Shaping a minibinder against the siroheme decarboxylase beta subunit

A site built largely from beta strands poses a double chemical problem: its hydrophobic side chains are best covered, while its polar backbone and charged groups need partners wherever water is displaced. The beta subunit of siroheme decarboxylase from Methanosarcina barkeri presented such a surface to a 68-residue minibinder. Binding was never measured, and all structures and outcomes here came from a structure prediction model.

Target sequence: MDKTDVKLLKLVQDGIPITHSPFKGFASELGISEQEVVDRLKNLQKAGKIRRFAASIGHRAIGITANAMCVWNVPDEQIETVGNIMAEFPEVTHCYERPRYPDWPYNLFTMVHSYTPEDCEKVAVRISEATGIRDYTLFFSEREFKKTGVRL

Starting binder sequence: QSLADRYLRLVRYRLGSMTLYAVERLDTGELLDVFRSREAAERFREEQARRMERGLPPLPRDFPAHLQ

This is the structural model for those sequences.
């Protein structure tokens, strides 16, 4: 890990800016290309130097990315099959089985991560097509944003 | 400023007037569990924070092994 990697880690520790080119500022400050910033971050992640990088980027960049909680009404006898199919999608990070309630039929919850709410909806459609489950709904994470208290 | 504020955050997931409450690790962003009730989410968050303060890892909601 060289001095450029150390500076890069310090710059990203506060999160990724909400822009169309989130790495452009980092590249400019370090005097390297945006592609080299990306390459260095990937290498640091593979080397275990930024254990929280993927989660931090996904969460802190939610203003230009989206996290969706998808809730599914899955017949009980199909839960195992459906859950196994869903787990094969790279966009899905978690699957949770939860009890139904009166007025709440959803018994399987998945997290879907993508760049826009529309992309999350497209992922849900692909999951629906692969599993045959049509009764589902997406909830999107609420972004914490205040002019003086933006959290990264 | 509860003990839970040191370890876990509560994240709201919304669709119109409906809200789900997720409990996530501050250090990794890992989702531990999701609730329909804010009160249930806060109780879970406090219980898991007490585990983490004792040096124990939080217990995520188990997803049956055959579903992961």
């Amino acid at each position: 890990m060289d001095k450029t990697d150390v500076k890069l880690l310090k710059l990203v520790q506060d999160g990724i800016p909400i822009t169309h080119s989130p790495f452009k500022g980092f590249a400019s400050e370090l005097g390297i290309s945006e592609q080299e910033v990306v390459d260095r971050l990937k290498n640091l992640q593979k080397a275990g130097k930024i254990r929280r990088f993927a989660a931090s980027i996904g969460h802190r960049a939610i203003g230009i990315t989206a996290n969706a909680m998808c809730v599914w009404n899955v017949p009980d006898e199909q839960i195992e099959t459906v859950g196994n199919i869903m787990a094969e999608f790279p966009e899905v990070t978690h699957c949770y089985e939860r009890p139904r309630y009166p007025d709440w039929p959803y018994n399987l919850f998945t997290m879907v991560h993508s760049y826009t709410p529309e992309d999350c909806e497209k992922v849900a459609v692909r999951i629906s097509e692969a599993t045959g489950i049509r009764d589902y709904t997406l909830f999107f994470s609420e972004r914490e944003f205040k002019k003086t208290g933006v959290r990264l | 400023q509860s003990l839970a504020d040191r370890y876990l955050r509560l994240v709201r997931y919304r669709l119109g007037s409906m809200t789900l409450y997720a409990v996530e690790r501050l250090d990794t962003g890992e989702l531990l569990d999701v609730f329909r009730s804010r009160e249930a989410a806060e109780r879970f968050r406090e219980e898991q924070a007490r585990r983490m303060e004792r040096g124990l890892p939080p217990l995520p909601r188990d997803f049956p092994a055959h579903l992961q």

Each design was made from and compared with the template, meaning the best binder so far. Substitutions always refer to the binder.

The first design was Met18Ile/Asp33Gln. Met18 had rested against target Trp104 and Phe139, and Asp33 had formed a salt bridge with target Arg98. The ranking was essentially unchanged, so the template stayed. In a shifted pose, Ile18 kept only Phe139 and Gln33 grazed Arg98. New contacts from the binder's N-terminus may have offset these losses.

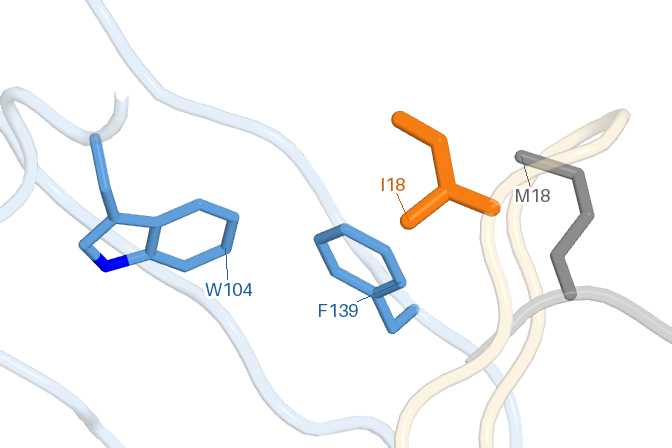
Met18Ile beside target Trp104 and Phe139, with the old side chain gray, the new one orange and target residues blue. Each close-up shows one of several predicted models, with close polar atoms joined by dashes; the text counts only contacts that most of the models share.

Leu15Asn/Asp62Ser replaced a strand leucine lying against target Thr137 and Phe139, and a loop aspartate with no steady partner. Predicted affinity increased, and both substitutions were kept. Asn15 hydrogen-bonded to target Thr137 and the Leu138 backbone, while Ser62 bonded to target Arg98. Either polar pairing could have supplied the gain.

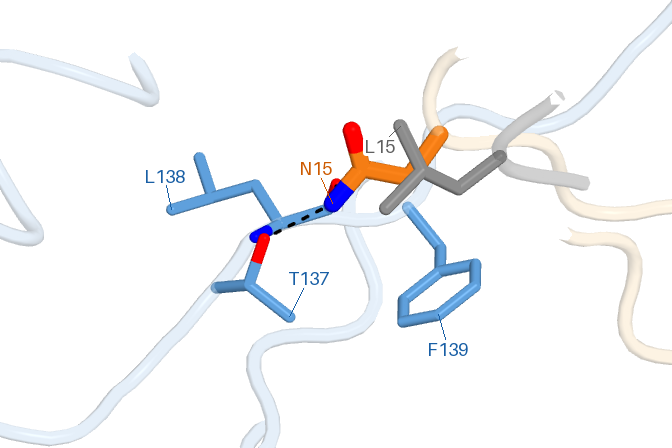
Leu15Asn with target Thr137, Leu138 and Phe139.

Phe63Lys exchanged a ring in the binder's C-terminal loop that had leaned on target Tyr96 and Glu97. The design ranked higher and became the template. Lys63 paired backbone to backbone with Glu97, and binder Ala65 did likewise with target Cys95. Lysine, being comfortable in water, probably let the loop present its backbone to the target strand in place of a side chain.

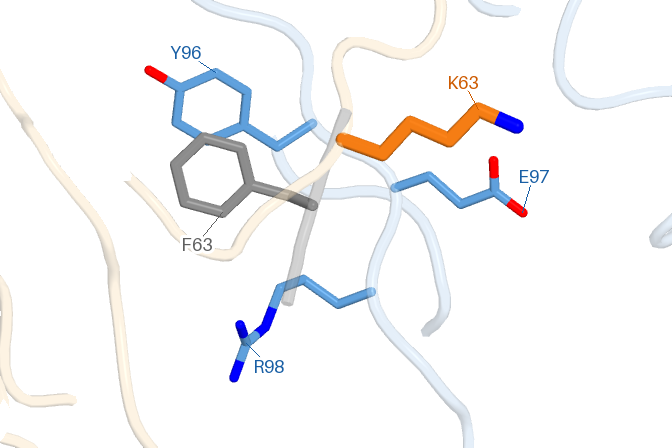
Phe63Lys with target Tyr96, Glu97 and Arg98.

Next came Asn15Ser/Val34Ile/Ser62Asp/Lys63Phe. Val34 had touched target Met69, Phe109 and Arg98, and the other three residues had made the hydrogen bonds just described. Predicted affinity decreased. The pose moved, and although Ile34 reached target Tyr96, the bonds to Thr137, Arg98, Glu97 and Cys95 disappeared. Undoing the loop's pairing was a likely contributor.

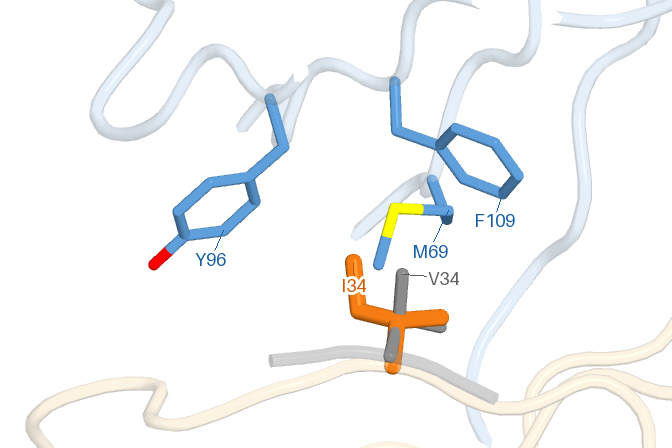
Val34Ile with target Met69, Tyr96 and Phe109.

Pro64Ile altered a residue that had only brushed target Cys95 and Tyr96. It was inferior by the score. Ile64 scarcely reached target Arg98, and the binder shifted, losing its Asp33 salt bridge. Proline restricts the backbone, so its value may have lain in shaping the loop.

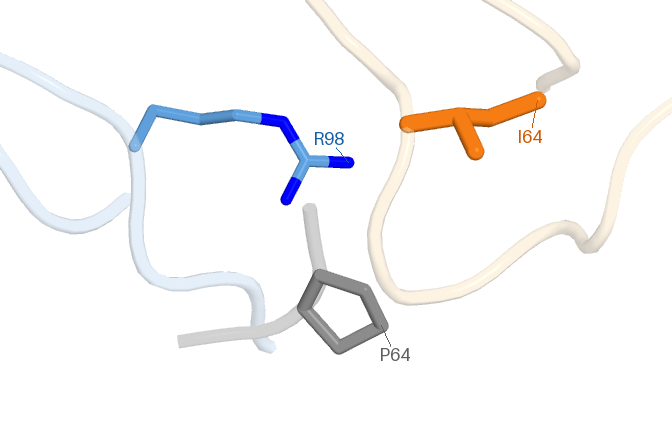
Pro64Ile near target Arg98, with the old binder superimposed on the new pose.

In Arg12Glu/Asn15Pro, the original arginine had held target Glu142 through a salt bridge and a backbone hydrogen bond, and the asparagine had bonded to target Thr137 and Leu138. This design ranked far lower, and the binder could not be placed reliably. Glutamate might have repelled Glu142, while proline, lacking an amide hydrogen, might have disrupted the strand.

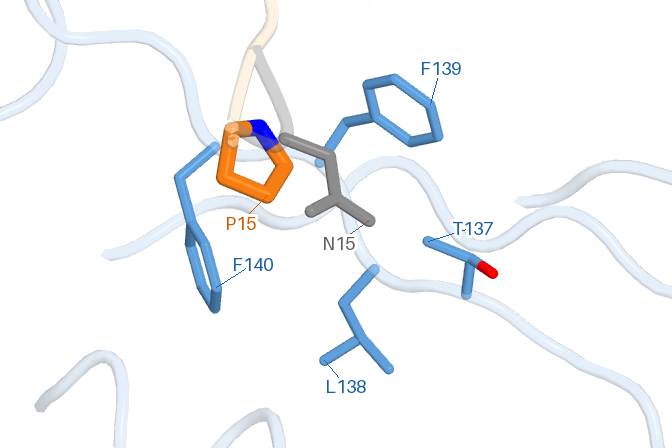
Asn15Pro with target Thr137, Leu138, Phe139 and Phe140.

Leu31Ile/Arg36Lys/Arg61Gln/Lys63Met changed four loop residues. On the target, Leu31 had touched His94, Tyr96 and Met111; Arg36 had engaged Tyr101, Asp103 and Trp104; Arg61 had skimmed Arg98; and Lys63 had paired with Glu97. The combination was expected to hurt. In a shifted pose, Gln61 met Tyr96, but Ile31 lost His94, Lys36 kept only Trp104, and Met63 had no lasting contact. No single loss could be blamed.

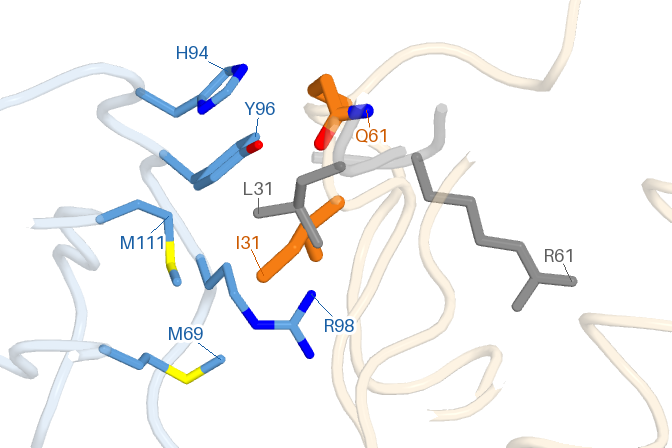
Leu31Ile/Arg61Gln with target Met69, His94, Tyr96, Arg98 and Met111.

Val34Ile/Leu56Glu/Ser62Asp/Lys63Phe involved the valine beside target Met69 and Phe109, a leucine without steady contacts, and the loop residues bonded to target Arg98 and Glu97. It ranked below the template. Phe63 settled against target Arg98, Pro99 and Tyr101, but the pose moved and the backbone bonds to target Cys95, Tyr96 and Glu97 were lost. The new packing apparently could not replace them.

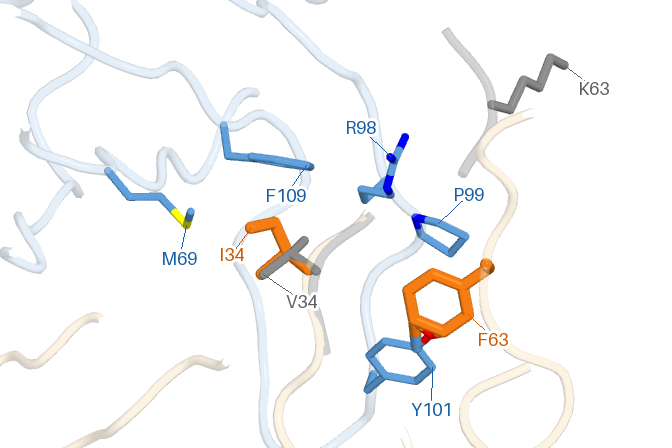
Lys63Phe/Val34Ile near target Met69, Arg98, Pro99, Tyr101 and Phe109, with the old binder overlaid on the new pose.

Leu8Ala/Arg9Lys/Arg14Glu/Ala65Ile followed. The first two positions had no regular partners, Arg14 had a salt bridge to target Glu142 and a backbone bond to Phe140, and Ala65 sat against target Cys95 and Glu97. Predicted affinity increased slightly, and all four were carried forward. Ile65 additionally reached target Gly83, Tyr96 and Leu108, whereas Glu14 kept only its backbone bond and binder Asn15 lost its hydrogen bonds. Burial of the larger isoleucine plausibly outweighed the polar losses.

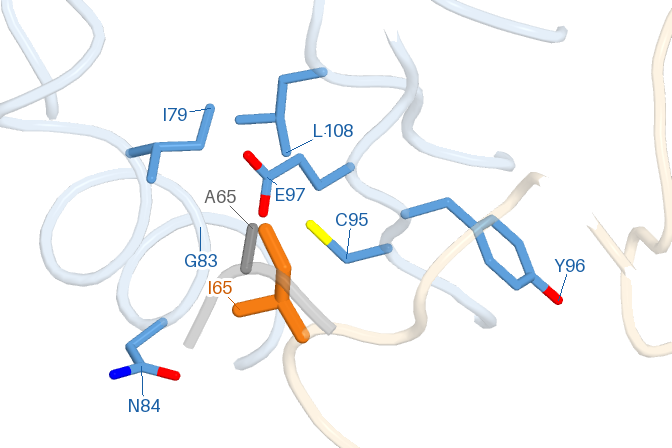
Ala65Ile among target residues including Gly83, Cys95, Tyr96, Glu97 and Leu108.

Glu14Arg/Arg50Ala replaced the glutamate paired with the target Phe140 backbone and a helix arginine with no steady contact. The design was about level by the score and was not adopted. The Glu142 salt bridge and the hydrogen bonds of binder Asn15 returned, suggesting that they added little, perhaps because water served those groups almost as well.

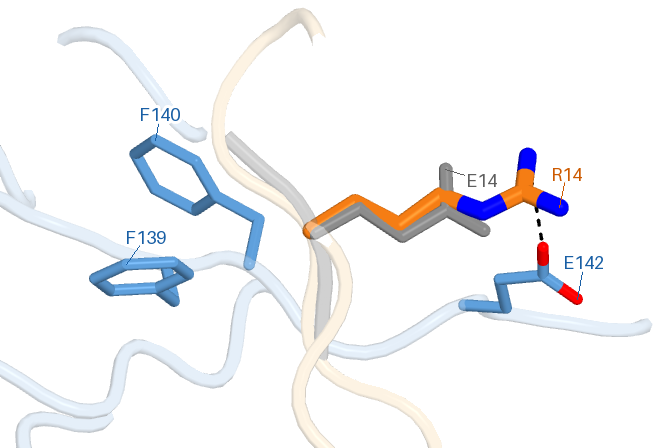
Glu14Arg with target Phe139, Phe140 and Glu142.

Tyr13Glu/Val34Trp changed a tyrosine nestled among target Met69, Met111, Phe139, Phe140 and Ser141, along with the valine touching target Met69, Arg98 and Phe109. Predicted affinity decreased sharply. Trp34 added target Trp104, but Glu13 lost both methionines and Phe139. A carboxylate probably suited that hydrophobic patch poorly, although the tryptophan's bulk may also have mattered.

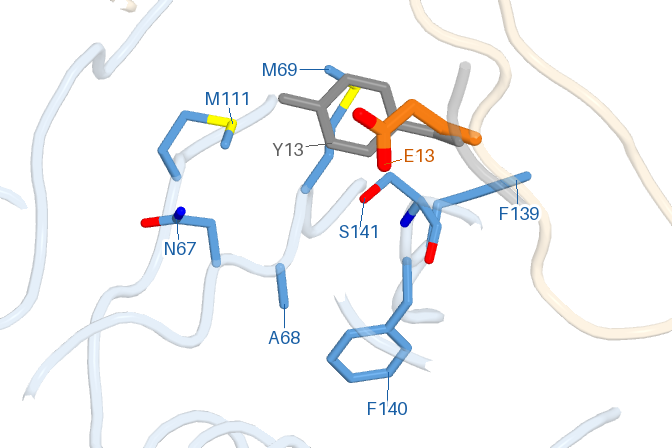
Tyr13Glu with target Met69, Met111, Phe139 and their neighbours.

Tyr13Asp/Pro64Tyr replaced the same tyrosine and the loop proline, which by then lay against target Tyr96. The result was far inferior by the score, with no dependable pose to inspect. Losing the aromatic packing and loosening the loop were both possible causes.

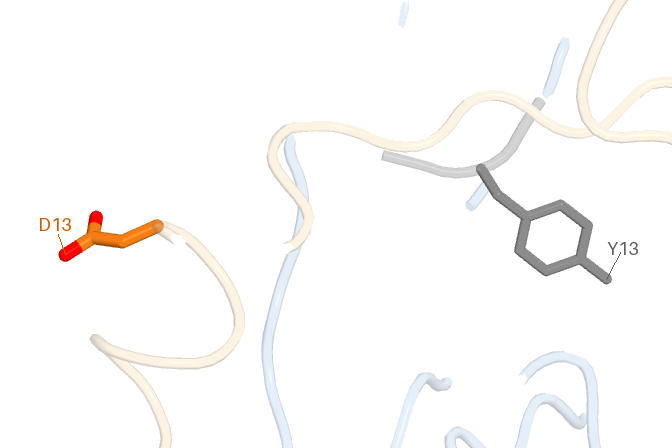
Tyr13Asp, with the old binder superimposed on the new pose.

Before Glu30Met/Leu31Tyr, the glutamate had hardly met target Tyr96, while the leucine had contacted both Tyr96 and target Met69. The pair was expected to hurt. Met30 remained peripheral, and Tyr31 kept the leucine's partners and added target Met111. The C-terminal loop lost some packing, but the contacts did not clearly explain the decline.

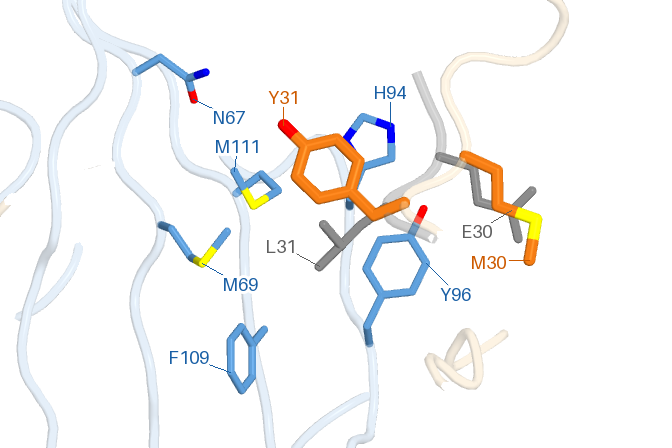
Glu30Met/Leu31Tyr with target residues including Met69, His94, Tyr96 and Met111.

Asn15Met/Leu20Tyr/His66Met/Gln68Asp spanned both ends of the site. Asn15 had touched target Phe139, Leu20 target Trp104 and Phe139, and His66 target Ala87, while Gln68 had no stable partner. The design ranked far lower and yielded no trustworthy arrangement. Crowding by Tyr20 was conceivable but could not be separated from the other changes.

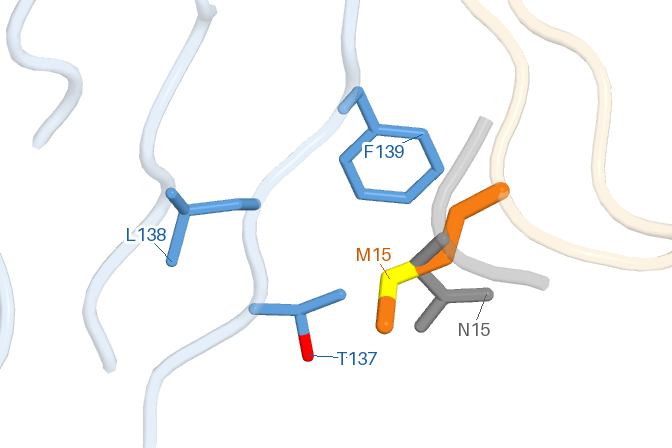
Asn15Met with target Thr137, Leu138 and Phe139.

Glu39Ala/Pro60Gln changed a helix residue and a loop residue, neither in steady contact with the target. It was superior by the score and became the template. Gln60 only grazed target Tyr96, and binder Glu30 gained a hydrogen bond to that tyrosine. The benefit may have been indirect, since the substituted residues' own contacts explained little.

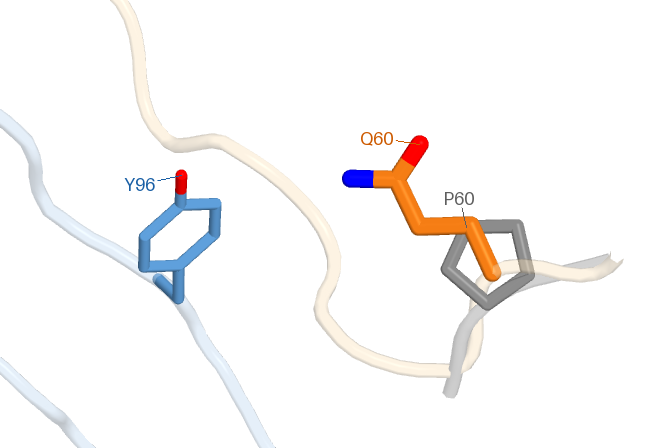
Pro60Gln with target Tyr96.

Tyr13Phe/Ile65Gly took the hydroxyl from the ring beside the target methionines and removed the side chain lying against target Gly83, Cys95, Glu97 and Leu108. A large decrease in predicted affinity followed. The pose shifted, with Phe13 retaining the tyrosine's partners and Gly65 keeping only its backbone bond. Lost packing and greater flexibility at position 65 seemed the likelier cause, though the hydroxyl was never tested alone.

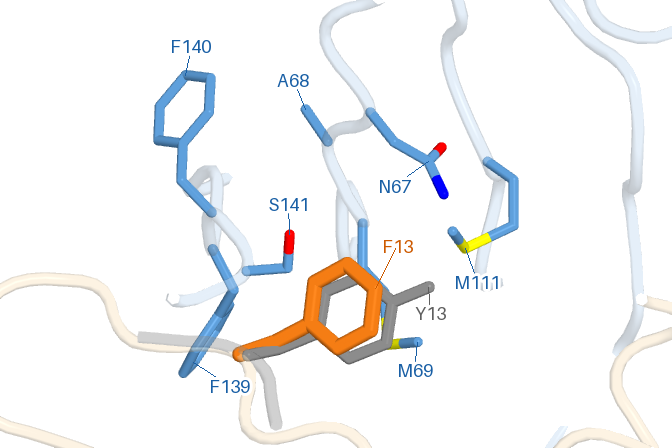
Tyr13Phe with target Met69, Met111, Phe139 and their neighbours.

In Ser62Val/Leu67Ser, the original serine had touched target Tyr96 and hydrogen-bonded to Arg98, and the leucine had rested on target Glu88. The design ranked slightly higher, and both substitutions were retained. Val62 lay against Tyr96 and Arg98 without the hydrogen bond, and Ser67 touched target Ala87 as well as Glu88. Nonpolar contact may have compensated for the bond, or the smaller residue may have fitted the target helix better.

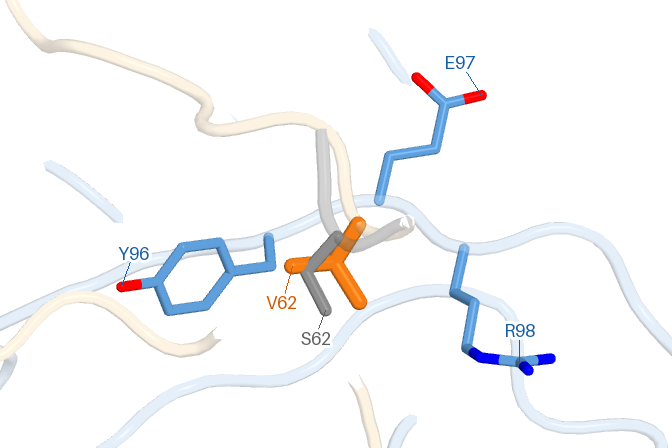
Ser62Val with target Tyr96, Glu97 and Arg98.

Tyr13Ile/Arg36His replaced the tyrosine, whose partners now included target Ala68, and an arginine that only skirted target Asp103 and Trp104. Predicted affinity decreased. His36 leaned on Trp104, but Ile13 lost target Ala68, Met111 and Ser141. A branched aliphatic side chain was probably too short to span the patch covered by the ring.

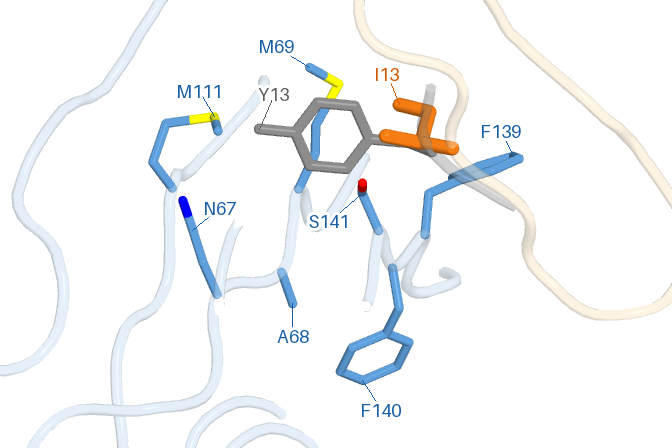
Tyr13Ile with target residues including Ala68, Met69, Met111, Phe139 and Ser141.

The best design overall was the template produced by Ser62Val/Leu67Ser, which ranked far above the start. Its accumulated substitutions were Leu8Ala/Arg9Lys/Arg14Glu/Leu15Asn/Glu39Ala/Pro60Gln/Asp62Val/Phe63Lys/Ala65Ile/Leu67Ser.

Final binder sequence: QSLADRYAKLVRYENGSMTLYAVERLDTGELLDVFRSRAAAERFREEQARRMERGLPPLQRVKPIHSQ

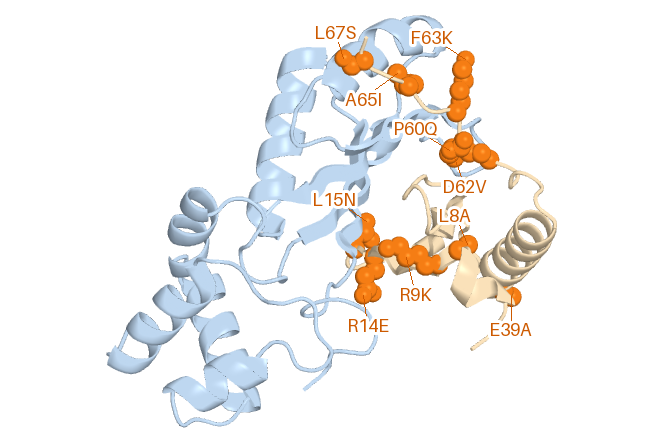
The final complex, with the target pale blue, the binder pale orange and side chains that differ from the start as orange spheres.

The predictions favored a binder that combined hydrophobic cover with backbone pairing. The cover centred on a tyrosine at binder position 13, over target Met69, Met111 and Phe139. Moderately sized nonpolar residues extended it: Met18 and Leu20 against target Trp104 and Phe139, Leu31 against target Tyr96, and Val34 against target Met69 and Phe109. The pairing joined binder positions 14, 63 and 65 to target Phe140, Glu97 and Cys95, respectively. Position 14 accepted either charge, whereas the loop fared best with valine or serine at 62, lysine at 63, proline at 64 and isoleucine at 65.

The predictions disfavored designs with acidic or aliphatic residues at binder position 13, proline at 15, aromatics at 20, 31 or 34, hydrophobic residues at 63, a replacement for Pro64, or glycine at 65. Only the preferences at 63 and 64 rested on single substitutions, so the others remained inferences from changes made together.